# Side-chain changes in an antibody Fv directed at a Variovorax MORN repeat variant

The site on this MORN repeat variant from Variovorax poses a problem of mixed chemistry. Its strands display aromatic rings among acidic and basic side chains, and the adjoining loops add prolines, glycines and further charges. A binder has to cover the nonpolar surface while leaving each charged group either a partner or access to water.

Target sequence: MAESAARGPSCGASAVMSWTAYSRPTLRSHHQPSMPIDAELNIAEIPYESGAIRFRYARVMAPDRTRWIRHGLFVAYHENGTVASEGQYVDGKEDGPWRDLHPNGQPAAEGRYSAGRQVGAWRFWKPDGTQEPIADYGE

Starting Fv: VH: QVQLVQSGAEVKKPGASVKVSCKAFGYSFYSYKIHWVRQAPGQGLEWVGWIYSYDGRTRYAQKFQGRVTMTRDTSISTAYMELSRLRSDDTAVYYCARSKPYPYSPLDSWGQGTMVTVSS VL: DIQMTQSPSSVSASVGDRVTIACQASQYIEYFLNWYQQRPGKAPQLLIYKADILHSGVPSRFSGSGSGTDFTLTINSLQPEDFATYYCQQNYDEPYTFGGGTKLEIK

Backbone model:
């Protein structure tokens, strides 16, 4: 993504992967209009009572076809519309790099999950950007 | 070591208000939510609501909306719950408990509880 | 609101027994189910979160399972310190509701 051109004076790329790159279905160019099932991601969007988006995440149908399982990118939002959390789910649990942000957009926590558990070093910051002591969860 | 220390027991008459405090130790109070959970004698646990210590934003269970006010003072790492227009069925132990502010975080540390008795 | 139903309400068991406690949500809550232990006269303590993840320091004789609406807590070799009341709680959607509790008593 080139630039967030519409807003504010700040210049820079987001560290978070674009939903656009991962969430867009691949359209087929056939005479019969149909969506390619294998190329299509299922994206959930869950609002606050106010209507603002609370969660947006990728999901897959469980093998028994009775429920959705979180799988792929996950974003949670503060009610003011800024990102609150972002990372990935694998088979319904947090996995890999994870980032949490204060309502003012500053980083709050960064680290890794393995199968829903925090692992390794986690870094924390106050809303003013002051770093707090590192927590090490091992493994 | 993480610790939540609550104010002492209260005895109130119906119609009065009570304000319970919860002082945090051993972690960055500013970065967590404080939840309030109550337990009537011999009964189970009931979620009252939370306050986010960062900005003071709150959520209350609908049952308590209009009677509960949660506040905090970040300078002394203390959260407060005030419950007004007390009734005898508000008699309970009131616990504070913390969670990370991120989705789906559990109540990972609890205060010792504050008994509030409402007698007519 | 999401209602949480625990069963049984009480269970009497001996040291060394295997005990299973059930918790059912009134609607789909994925894996967002926590278990708390409350010993007599004490505050609750976190035992398991996200259905099956043991909180730090919890003995491996405790385990959780389930997803969707049906969840279980299992204690595989009951110890004297395990006599307590156990509560499930969903934190999928507000208000975050608890089950009615299961009191585990020594035979």
């Amino acid at each position: 993504m080139a630039e967030s051109a519409a807003r504010g004076p700040s210049c820079g790329a987001s560290a978070v992967m674009s939903w656009t790159a991962y969430s867009r279905p691949t359209l087929r160019s056939h005479h019969q209009p149909s969506m390619p099932i294998d190329a299509e991601l299922n994206i959930a969007e869950i609002p606050y009572e106010s209507g603002a988006i609370r969660f947006r995440y990728a999901r897959v149908m469980a093998p028994d076809r009775t429920r959705w399982i979180r799988h792929g990118l996950f974003v949670a939002y503060h009610e003011n519309g800024t990102v609150a959390s972002e990372g990935q789910y694998v088979d319904g649990k947090e996995d890999g790099p994870w980032r949490d942000l204060h309502p003012n957009g500053q980083p709050a926590a960064e680290g890794r999950y393995s199968a829903g558990r925090q692992v390794g070093a986690w870094r924390f910051w106050k809303p003013d950007g002051t770093q707090e002591p590192i927590a090490d969860y091992g493994e | 070591q993480v610790q939540l220390v609550q104010s002492g027991a209260e005895v109130k008459k119906p119609g009065a208000s009570v304000k319970v405090s919860c002082k945090a130790f051993g972690y960055s109070f500013y970065s967590y939510k404080i939840h309030w959970v109550r337990q009537a004698p011999g009964q189970g646990l009931e979620w009252v609501g939370w306050i986010y210590s960062y900005d003071g934003r709150t959520r209350y269970a609908q049952k308590f909306q209009g009677r509960v006010t949660m506040t905090r003072d970040t300078s002394i790492s203390t959260a407060y719950m005030e419950l007004s227009r007390l009734r005898s069925d508000d008699t309970a132990v009131y616990y504070c408990a913390r969670s990370k502010p991120y989705p789906y975080s559990p109540l990972d540390s609890w205060g010792q509880g504050t008994m509030v008795t409402v007698s007519s | 609101d999401i209602q949480m139903t625990q069963s049984p309400s009480s269970v009497s068991a001996s040291v060394g027994d295997r005990v299973t406690i059930a918790c059912q949500a009134s609607q789909y809550i994925e894996y967002f189910l926590n278990w708390y232990q409350q010993r007599p006269g004490k505050a609750p303590q976190l035992l398991i979160y996200k259905a099956d993840i043991l909180h730090s320091g919890v003995p491996s004789r405790f385990s959780g399972s389930g997803s969707g609406t049906d969840f279980t807590l299992t204690i595989n070799s009951l110890q004297p310190e395990d006599f307590a009341t156990y509560y499930c709680q969903q934190n999928y959607d507000e208000p975050y509701t608890f089950g009615g509790g299961t009191k585990l008593e020594i035979k």

All structures and binding effects described here are computational predictions, with no experimental measurement behind them. Residues are numbered sequentially along each chain, not by an antibody convention.

## Methionine in place of heavy-chain Ser28, phenylalanine in place of heavy-chain Tyr30

With these two CDR-H1 changes, the modelled interface deteriorates sharply relative to the starting design. Ser28 donates a hydrogen bond to target Glu132, and Tyr30 rests against target Pro127. Both replacements remove a hydroxyl, but the variant cannot be placed reliably, so neither can be singled out.

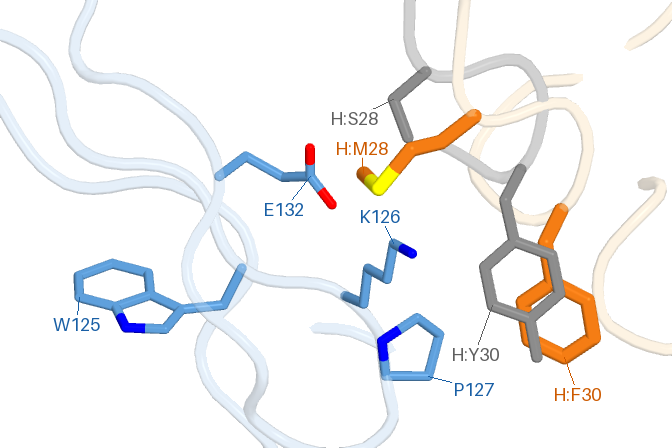
Methionine and phenylalanine in place of heavy-chain Ser28 and Tyr30 near target Pro127 and Glu132, with old side chains gray, new ones orange and target residues blue. Throughout, dashed lines are the polar contacts of just the one model drawn; some don't hold up in repeat predictions, and the text doesn't count them.

## Lysine in place of heavy-chain Arg57

This variant is a poorer predicted binder than the starting design. Arg57, in CDR-H2, only grazes target Glu79. Lysine keeps the positive charge, and no dependable model of the complex is available to explain the decline.

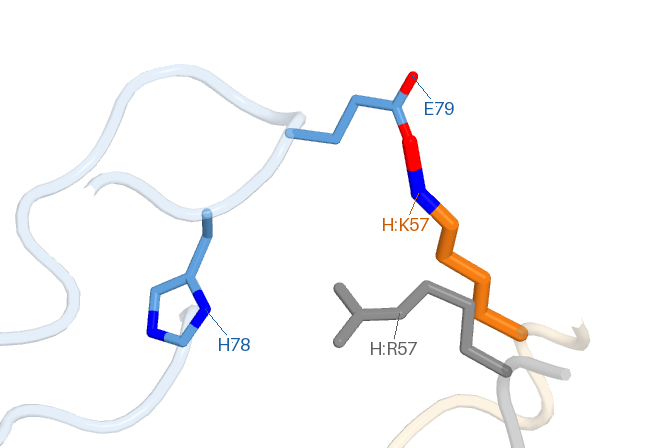
Lysine in place of heavy-chain Arg57, with target His78 and Glu79.

## Lysine in place of heavy-chain Arg57, arginine in place of heavy-chain Lys100

The calculation favors this pair, and both changes are carried forward. Lys57 now forms a salt bridge with target Glu79. In CDR-H3, Lys100 only brushes target Gln118 and Tyr137, whereas Arg100 lies against target Phe124, a contact suited to its flat guanidinium group. Because Lys57 alone is disfavored, the gain appears to require Arg100, either by itself or in cooperation with the lysine.

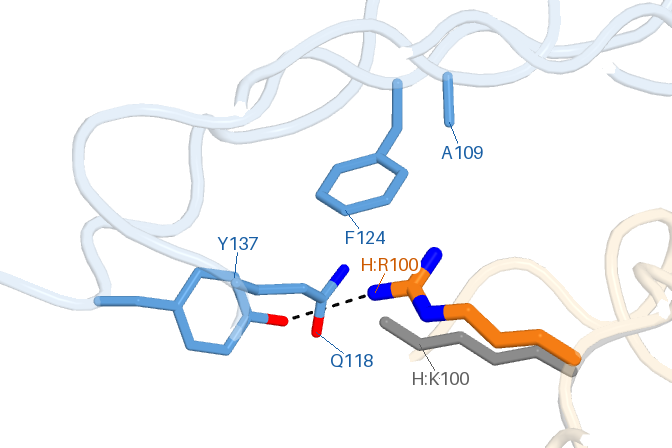
Arginine in place of heavy-chain Lys100, with target Gln118, Phe124 and Tyr137.

## Proline in place of light-chain Phe32, leucine in place of light-chain Ile53

Compared with the best design so far, this step is strongly disfavored by the calculation. Phe32 sits against target Arg70, and Ile53 against target Gly116 and Arg117. Proline removes a ring and restricts the CDR-L1 backbone, while leucine moves a branch point in CDR-L2. Either could disturb the fit, although the variant's position is too uncertain to tell.

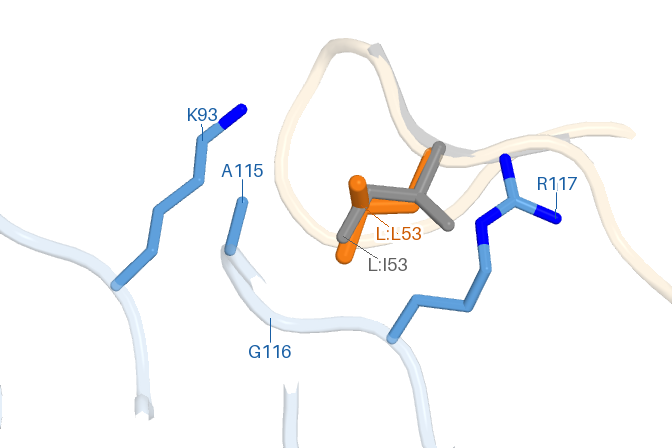
Leucine in place of light-chain Ile53, overlaid on the earlier design's pose beside target Gly116 and Arg117.

## Tryptophan in place of light-chain Phe32

The modelled interface deteriorates. The ring at this position exchanges its contact with target Arg70 for one with target Tyr89, and the Fv shifts. The larger indole may not fit the space that phenylalanine occupies.

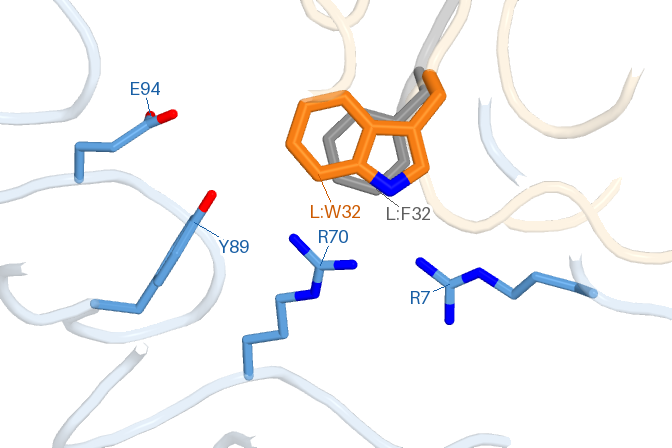
Tryptophan in place of light-chain Phe32, with target Arg70 and Tyr89.

## Tyrosine in place of light-chain Glu94

This CDR-L3 change gives a much poorer predicted binder. Glu94 makes only marginal contact with target Arg54, and the variant has no trustworthy bound arrangement. Losing an acid near that arginine, or adding bulk, may matter, but so slight a contact does not explain the size of the effect.

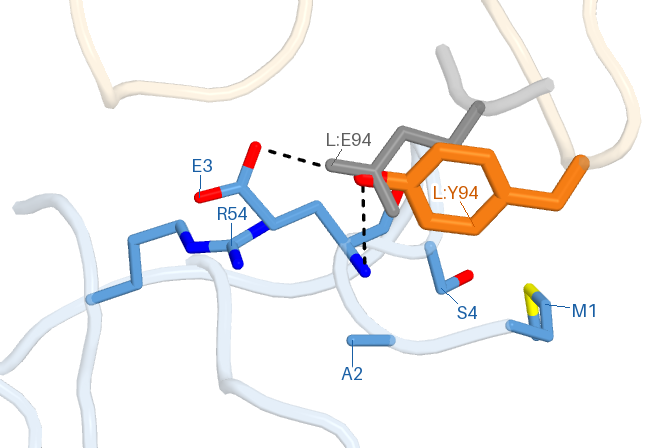
Tyrosine in place of light-chain Glu94, with target Arg54 and Met1 through Ser4.

## Arginine in place of heavy-chain Lys57, glycine in place of heavy-chain Tyr104

The pair is disfavored by the calculation. In the best design so far, Lys57 pairs with target Glu79, while Tyr104 in CDR-H3 contacts target Phe55 and Arg70 and hydrogen-bonds to the latter. Glycine removes that side chain and may loosen the loop. Its effect cannot be separated from the reversion at position 57, and the new contacts are uncertain.

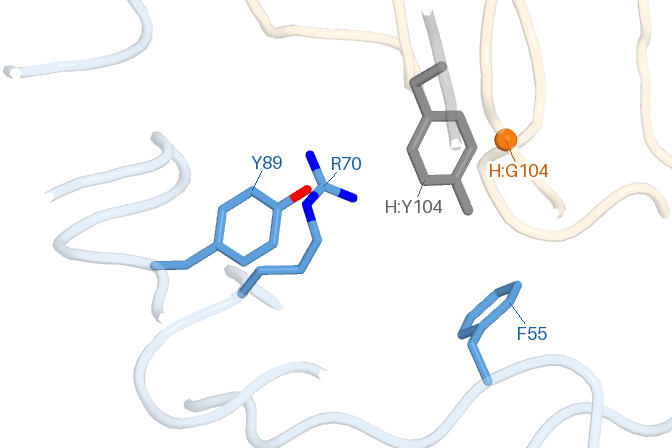
Glycine in place of heavy-chain Tyr104, with target Phe55, Arg70 and Tyr89.

## Methionine in place of light-chain Phe32

Here the modelled interface deteriorates severely, and no reliable placement emerges. Methionine is nonpolar but lacks the flat face that Phe32 offers target Arg70. Taken with the tryptophan result, this suggests that shape and size matter here beyond hydrophobicity.

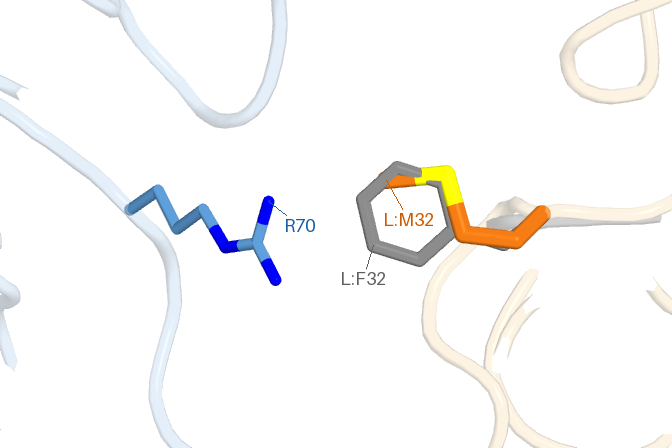
Methionine in place of light-chain Phe32, beside target Arg70.

## Methionine in place of heavy-chain Tyr54, histidine in place of light-chain Lys50

The resulting Fv is a far poorer predicted binder. Tyr54, in CDR-H2, lies against target Pro103 and Pro127, and Lys50, in CDR-L2, forms a salt bridge with target Glu94. Methionine gives up the ring, and a mostly neutral histidine is a weak partner for an acid. Both losses are plausible causes, though the complex is too poorly defined to confirm either.

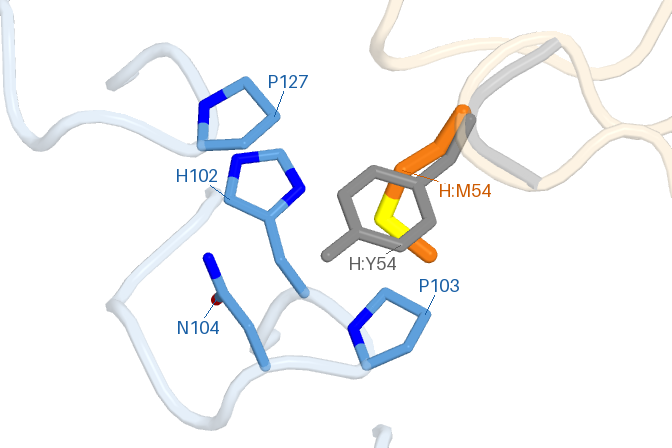
Methionine in place of heavy-chain Tyr54, overlaid on the earlier design's pose beside target Pro103 and Pro127.

## Arginine in place of heavy-chain Ser105

The modelled interface improves, and this change joins the best design so far. Ser105 has no persistent contact with the target, whereas Arg105 hydrogen-bonds to target Tyr113. The long side chain probably lets CDR-H3 reach a polar partner that is too distant for serine.

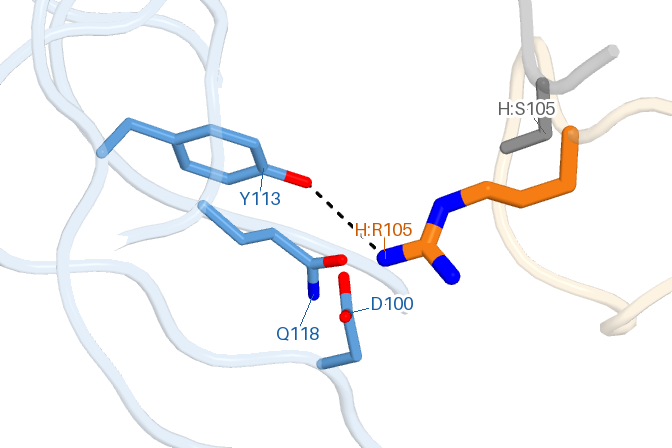
Arginine in place of heavy-chain Ser105, with target Asp100, Tyr113 and Gln118.

## Arginine in place of heavy-chain Ser31, histidine in place of heavy-chain Tyr54

The calculation strongly disfavors this step. Ser31 only skims the target, while Arg31 reaches target Phe124 and hydrogen-bonds to the backbone of target Ala108. However, His54 keeps only target Pro103 of the two prolines, the Fv moves, and heavy-chain Pro103 leaves target Ala76. The new contacts apparently fail to compensate for the disturbed packing.

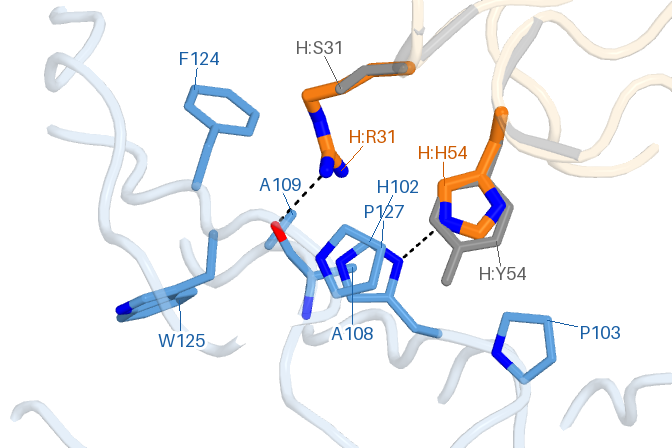
Arginine and histidine in place of heavy-chain Ser31 and Tyr54, with the old binder overlaid on the new pose near target Pro103, Ala108, Phe124 and Pro127.

## Glutamate in place of heavy-chain Ser28, aspartate in place of heavy-chain Arg59

Predicted binding is essentially unchanged, and neither change is kept. Glu28 retains the contact that Ser28 now makes with target Lys126 and adds a salt bridge, but it also approaches the like charge of target Glu132. Asp59 removes a positive charge near target Arg54 without finding a steady partner. The electrostatic gains and costs may cancel.

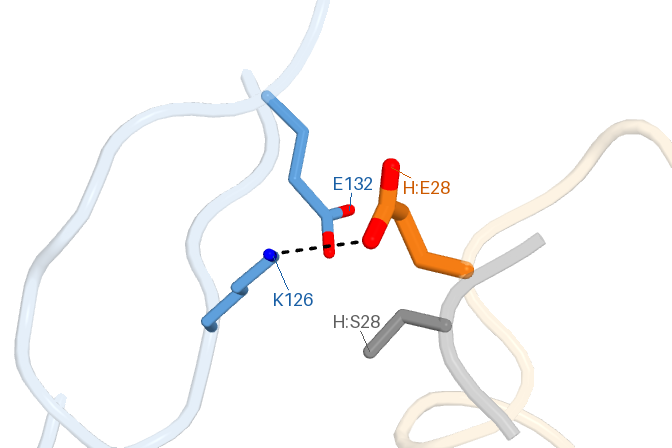
Glutamate in place of heavy-chain Ser28, with target Lys126 and Glu132.

## Tryptophan in place of heavy-chain Tyr104

The calculation shows no clear preference, so tyrosine stays. Trp104 still covers target Phe55 and Arg70 and adds target Glu3 and Phe74, but lacks the hydrogen bond to Arg70. As the Fv shifts, heavy-chain Pro103 loses target Ala76, and light-chain Tyr28 loses its hydrogen bond to the backbone of target Trp68. The wider packing seems only to offset these losses.

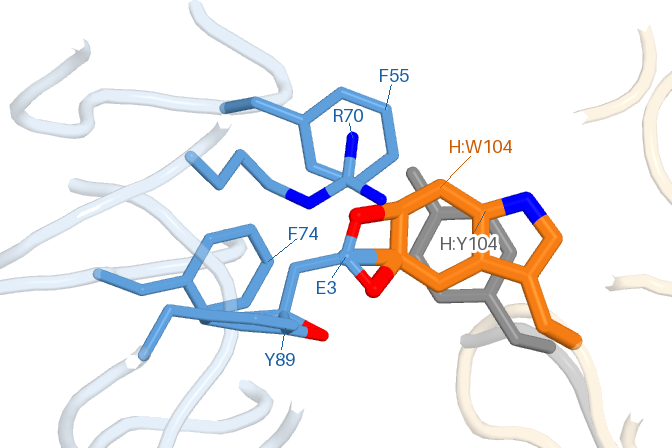
Tryptophan in place of heavy-chain Tyr104, with target Glu3, Phe55, Arg70 and Phe74.

## Threonine in place of heavy-chain Tyr104

Threonine makes a poorer predicted binder. It scarcely reaches target Arg54 and Phe55, and the Fv shifts, again giving up the contacts with target Ala76 and Trp68. Heavy-chain Arg100 trades target Phe124 for a salt bridge with target Asp100, and heavy-chain Tyr102 gains target Ser85. The contrast with tryptophan suggests that position 104 needs a large ring.

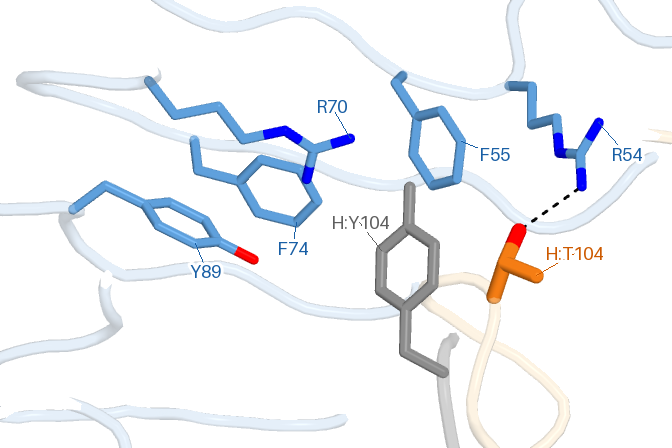
Threonine in place of heavy-chain Tyr104, with target Arg54, Phe55 and Arg70.

## Threonine in place of heavy-chain Tyr30, histidine in place of light-chain Tyr31

The modelled interface improves greatly, and both changes are retained. Tyr30 rests on target Pro127, while Tyr31 contacts target Gly92 and Lys93 and hydrogen-bonds to target Glu94. Their smaller replacements make only glancing contacts.

Elsewhere, heavy-chain Tyr102 gains target Ala84 and a hydrogen bond to the backbone of target Leu101, and heavy-chain Lys57 settles against target Glu79. The earlier contacts with target Phe124, Tyr113 and Trp68 are lost. Less bulk at the edges may let CDR-H3 seat better, but the contacts do not fully explain so large a gain, and neither change is tested alone.

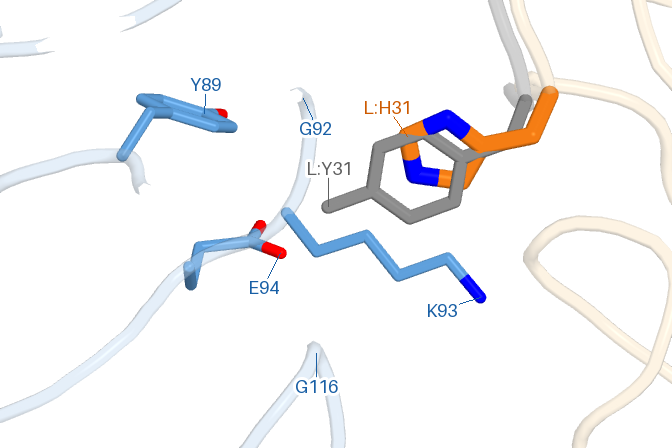
Histidine in place of light-chain Tyr31, with target Gly92, Lys93 and Glu94.

## Glycine in place of heavy-chain Ser31, proline in place of heavy-chain Tyr102

This combination is heavily disfavored by the calculation. Tyr102 spans target Ala84, Asp100 and Leu101, whereas proline reaches only Asp100 and loses the hydrogen bond. Gly31, like serine, hardly engages the target. Heavy-chain Tyr54 gains target Asn104 and heavy-chain Arg100 regains target Phe124. The missing tyrosine is the likelier cause, although glycine may contribute.

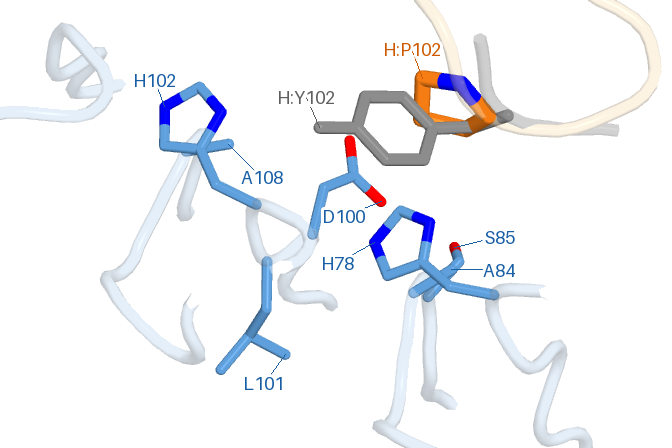
Proline in place of heavy-chain Tyr102, with target Ala84, Asp100 and Leu101.

## Glutamine in place of light-chain Phe32, alanine in place of light-chain Tyr96

The variant is a poorer predicted binder than the best design so far. Phe32 lies against target Arg70 and Tyr96 lightly touches target Arg54, but neither replacement holds a lasting contact. The outcome fits a preference for phenylalanine at position 32 without isolating it.

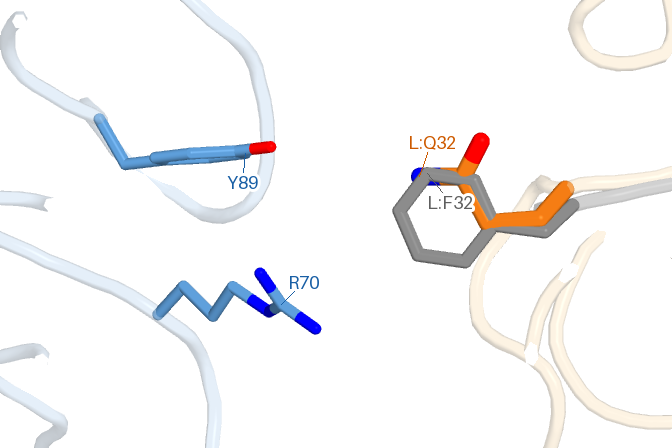
Glutamine in place of light-chain Phe32, with target Arg70 and Tyr89.

## The resulting design and the preferences of the site

The best design overall carries heavy-chain Thr30, Lys57, Arg100 and Arg105 together with light-chain His31. It is a far better predicted binder than the starting Fv, and its interface is modelled with confidence.

Final Fv: VH: QVQLVQSGAEVKKPGASVKVSCKAFGYSFTSYKIHWVRQAPGQGLEWVGWIYSYDGKTRYAQKFQGRVTMTRDTSISTAYMELSRLRSDDTAVYYCARSRPYPYRPLDSWGQGTMVTVSS VL: DIQMTQSPSSVSASVGDRVTIACQASQYIEHFLNWYQQRPGKAPQLLIYKADILHSGVPSRFSGSGSGTDFTLTINSLQPEDFATYYCQQNYDEPYTFGGGTKLEIK

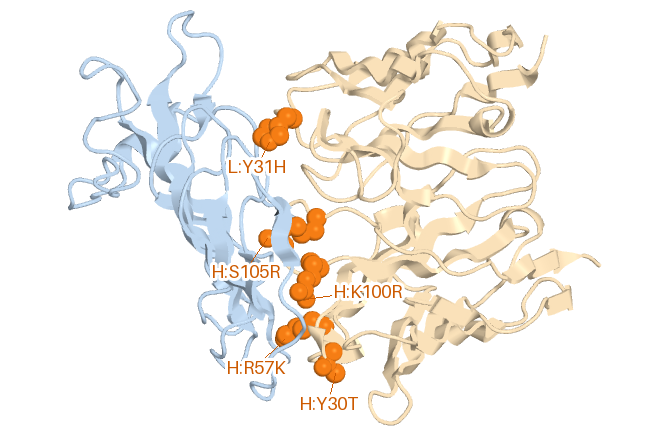
The whole final complex, with the target pale blue, the binder pale orange and side chains that differ from the start as orange spheres.

The predictions favor an aromatic CDR-H3 across the target's strands. Heavy-chain Tyr102 covers target Ala84, Asp100 and Leu101, heavy-chain Pro103 meets target Phe55 and Ala76, and heavy-chain position 104 calls for a large ring, tyrosine or tryptophan, against target Arg70. That arginine also contacts light-chain Phe32, which is preferred to every alternative examined. Heavy-chain Tyr52 and Tyr54 supply rings for target Pro103, with Tyr54 extending to target Pro127.

Around these rings, the favored model has largely complementary charges. Light-chain Glu30 pairs with target Arg70, light-chain Lys50 with target Glu94, light-chain Asp52 with target Lys93 and Arg117, and light-chain Glu94 with target Arg54. Heavy-chain Arg105 now forms a salt bridge with target Asp100, and heavy-chain Lys57 is favored only alongside heavy-chain Arg100.

The calculations also prefer smaller side chains at heavy-chain position 30 and light-chain position 31, taken together. They argue against stripping the central rings, putting tyrosine in place of light-chain Glu94, or adding contacts at the price of displacing the Fv from its existing packing.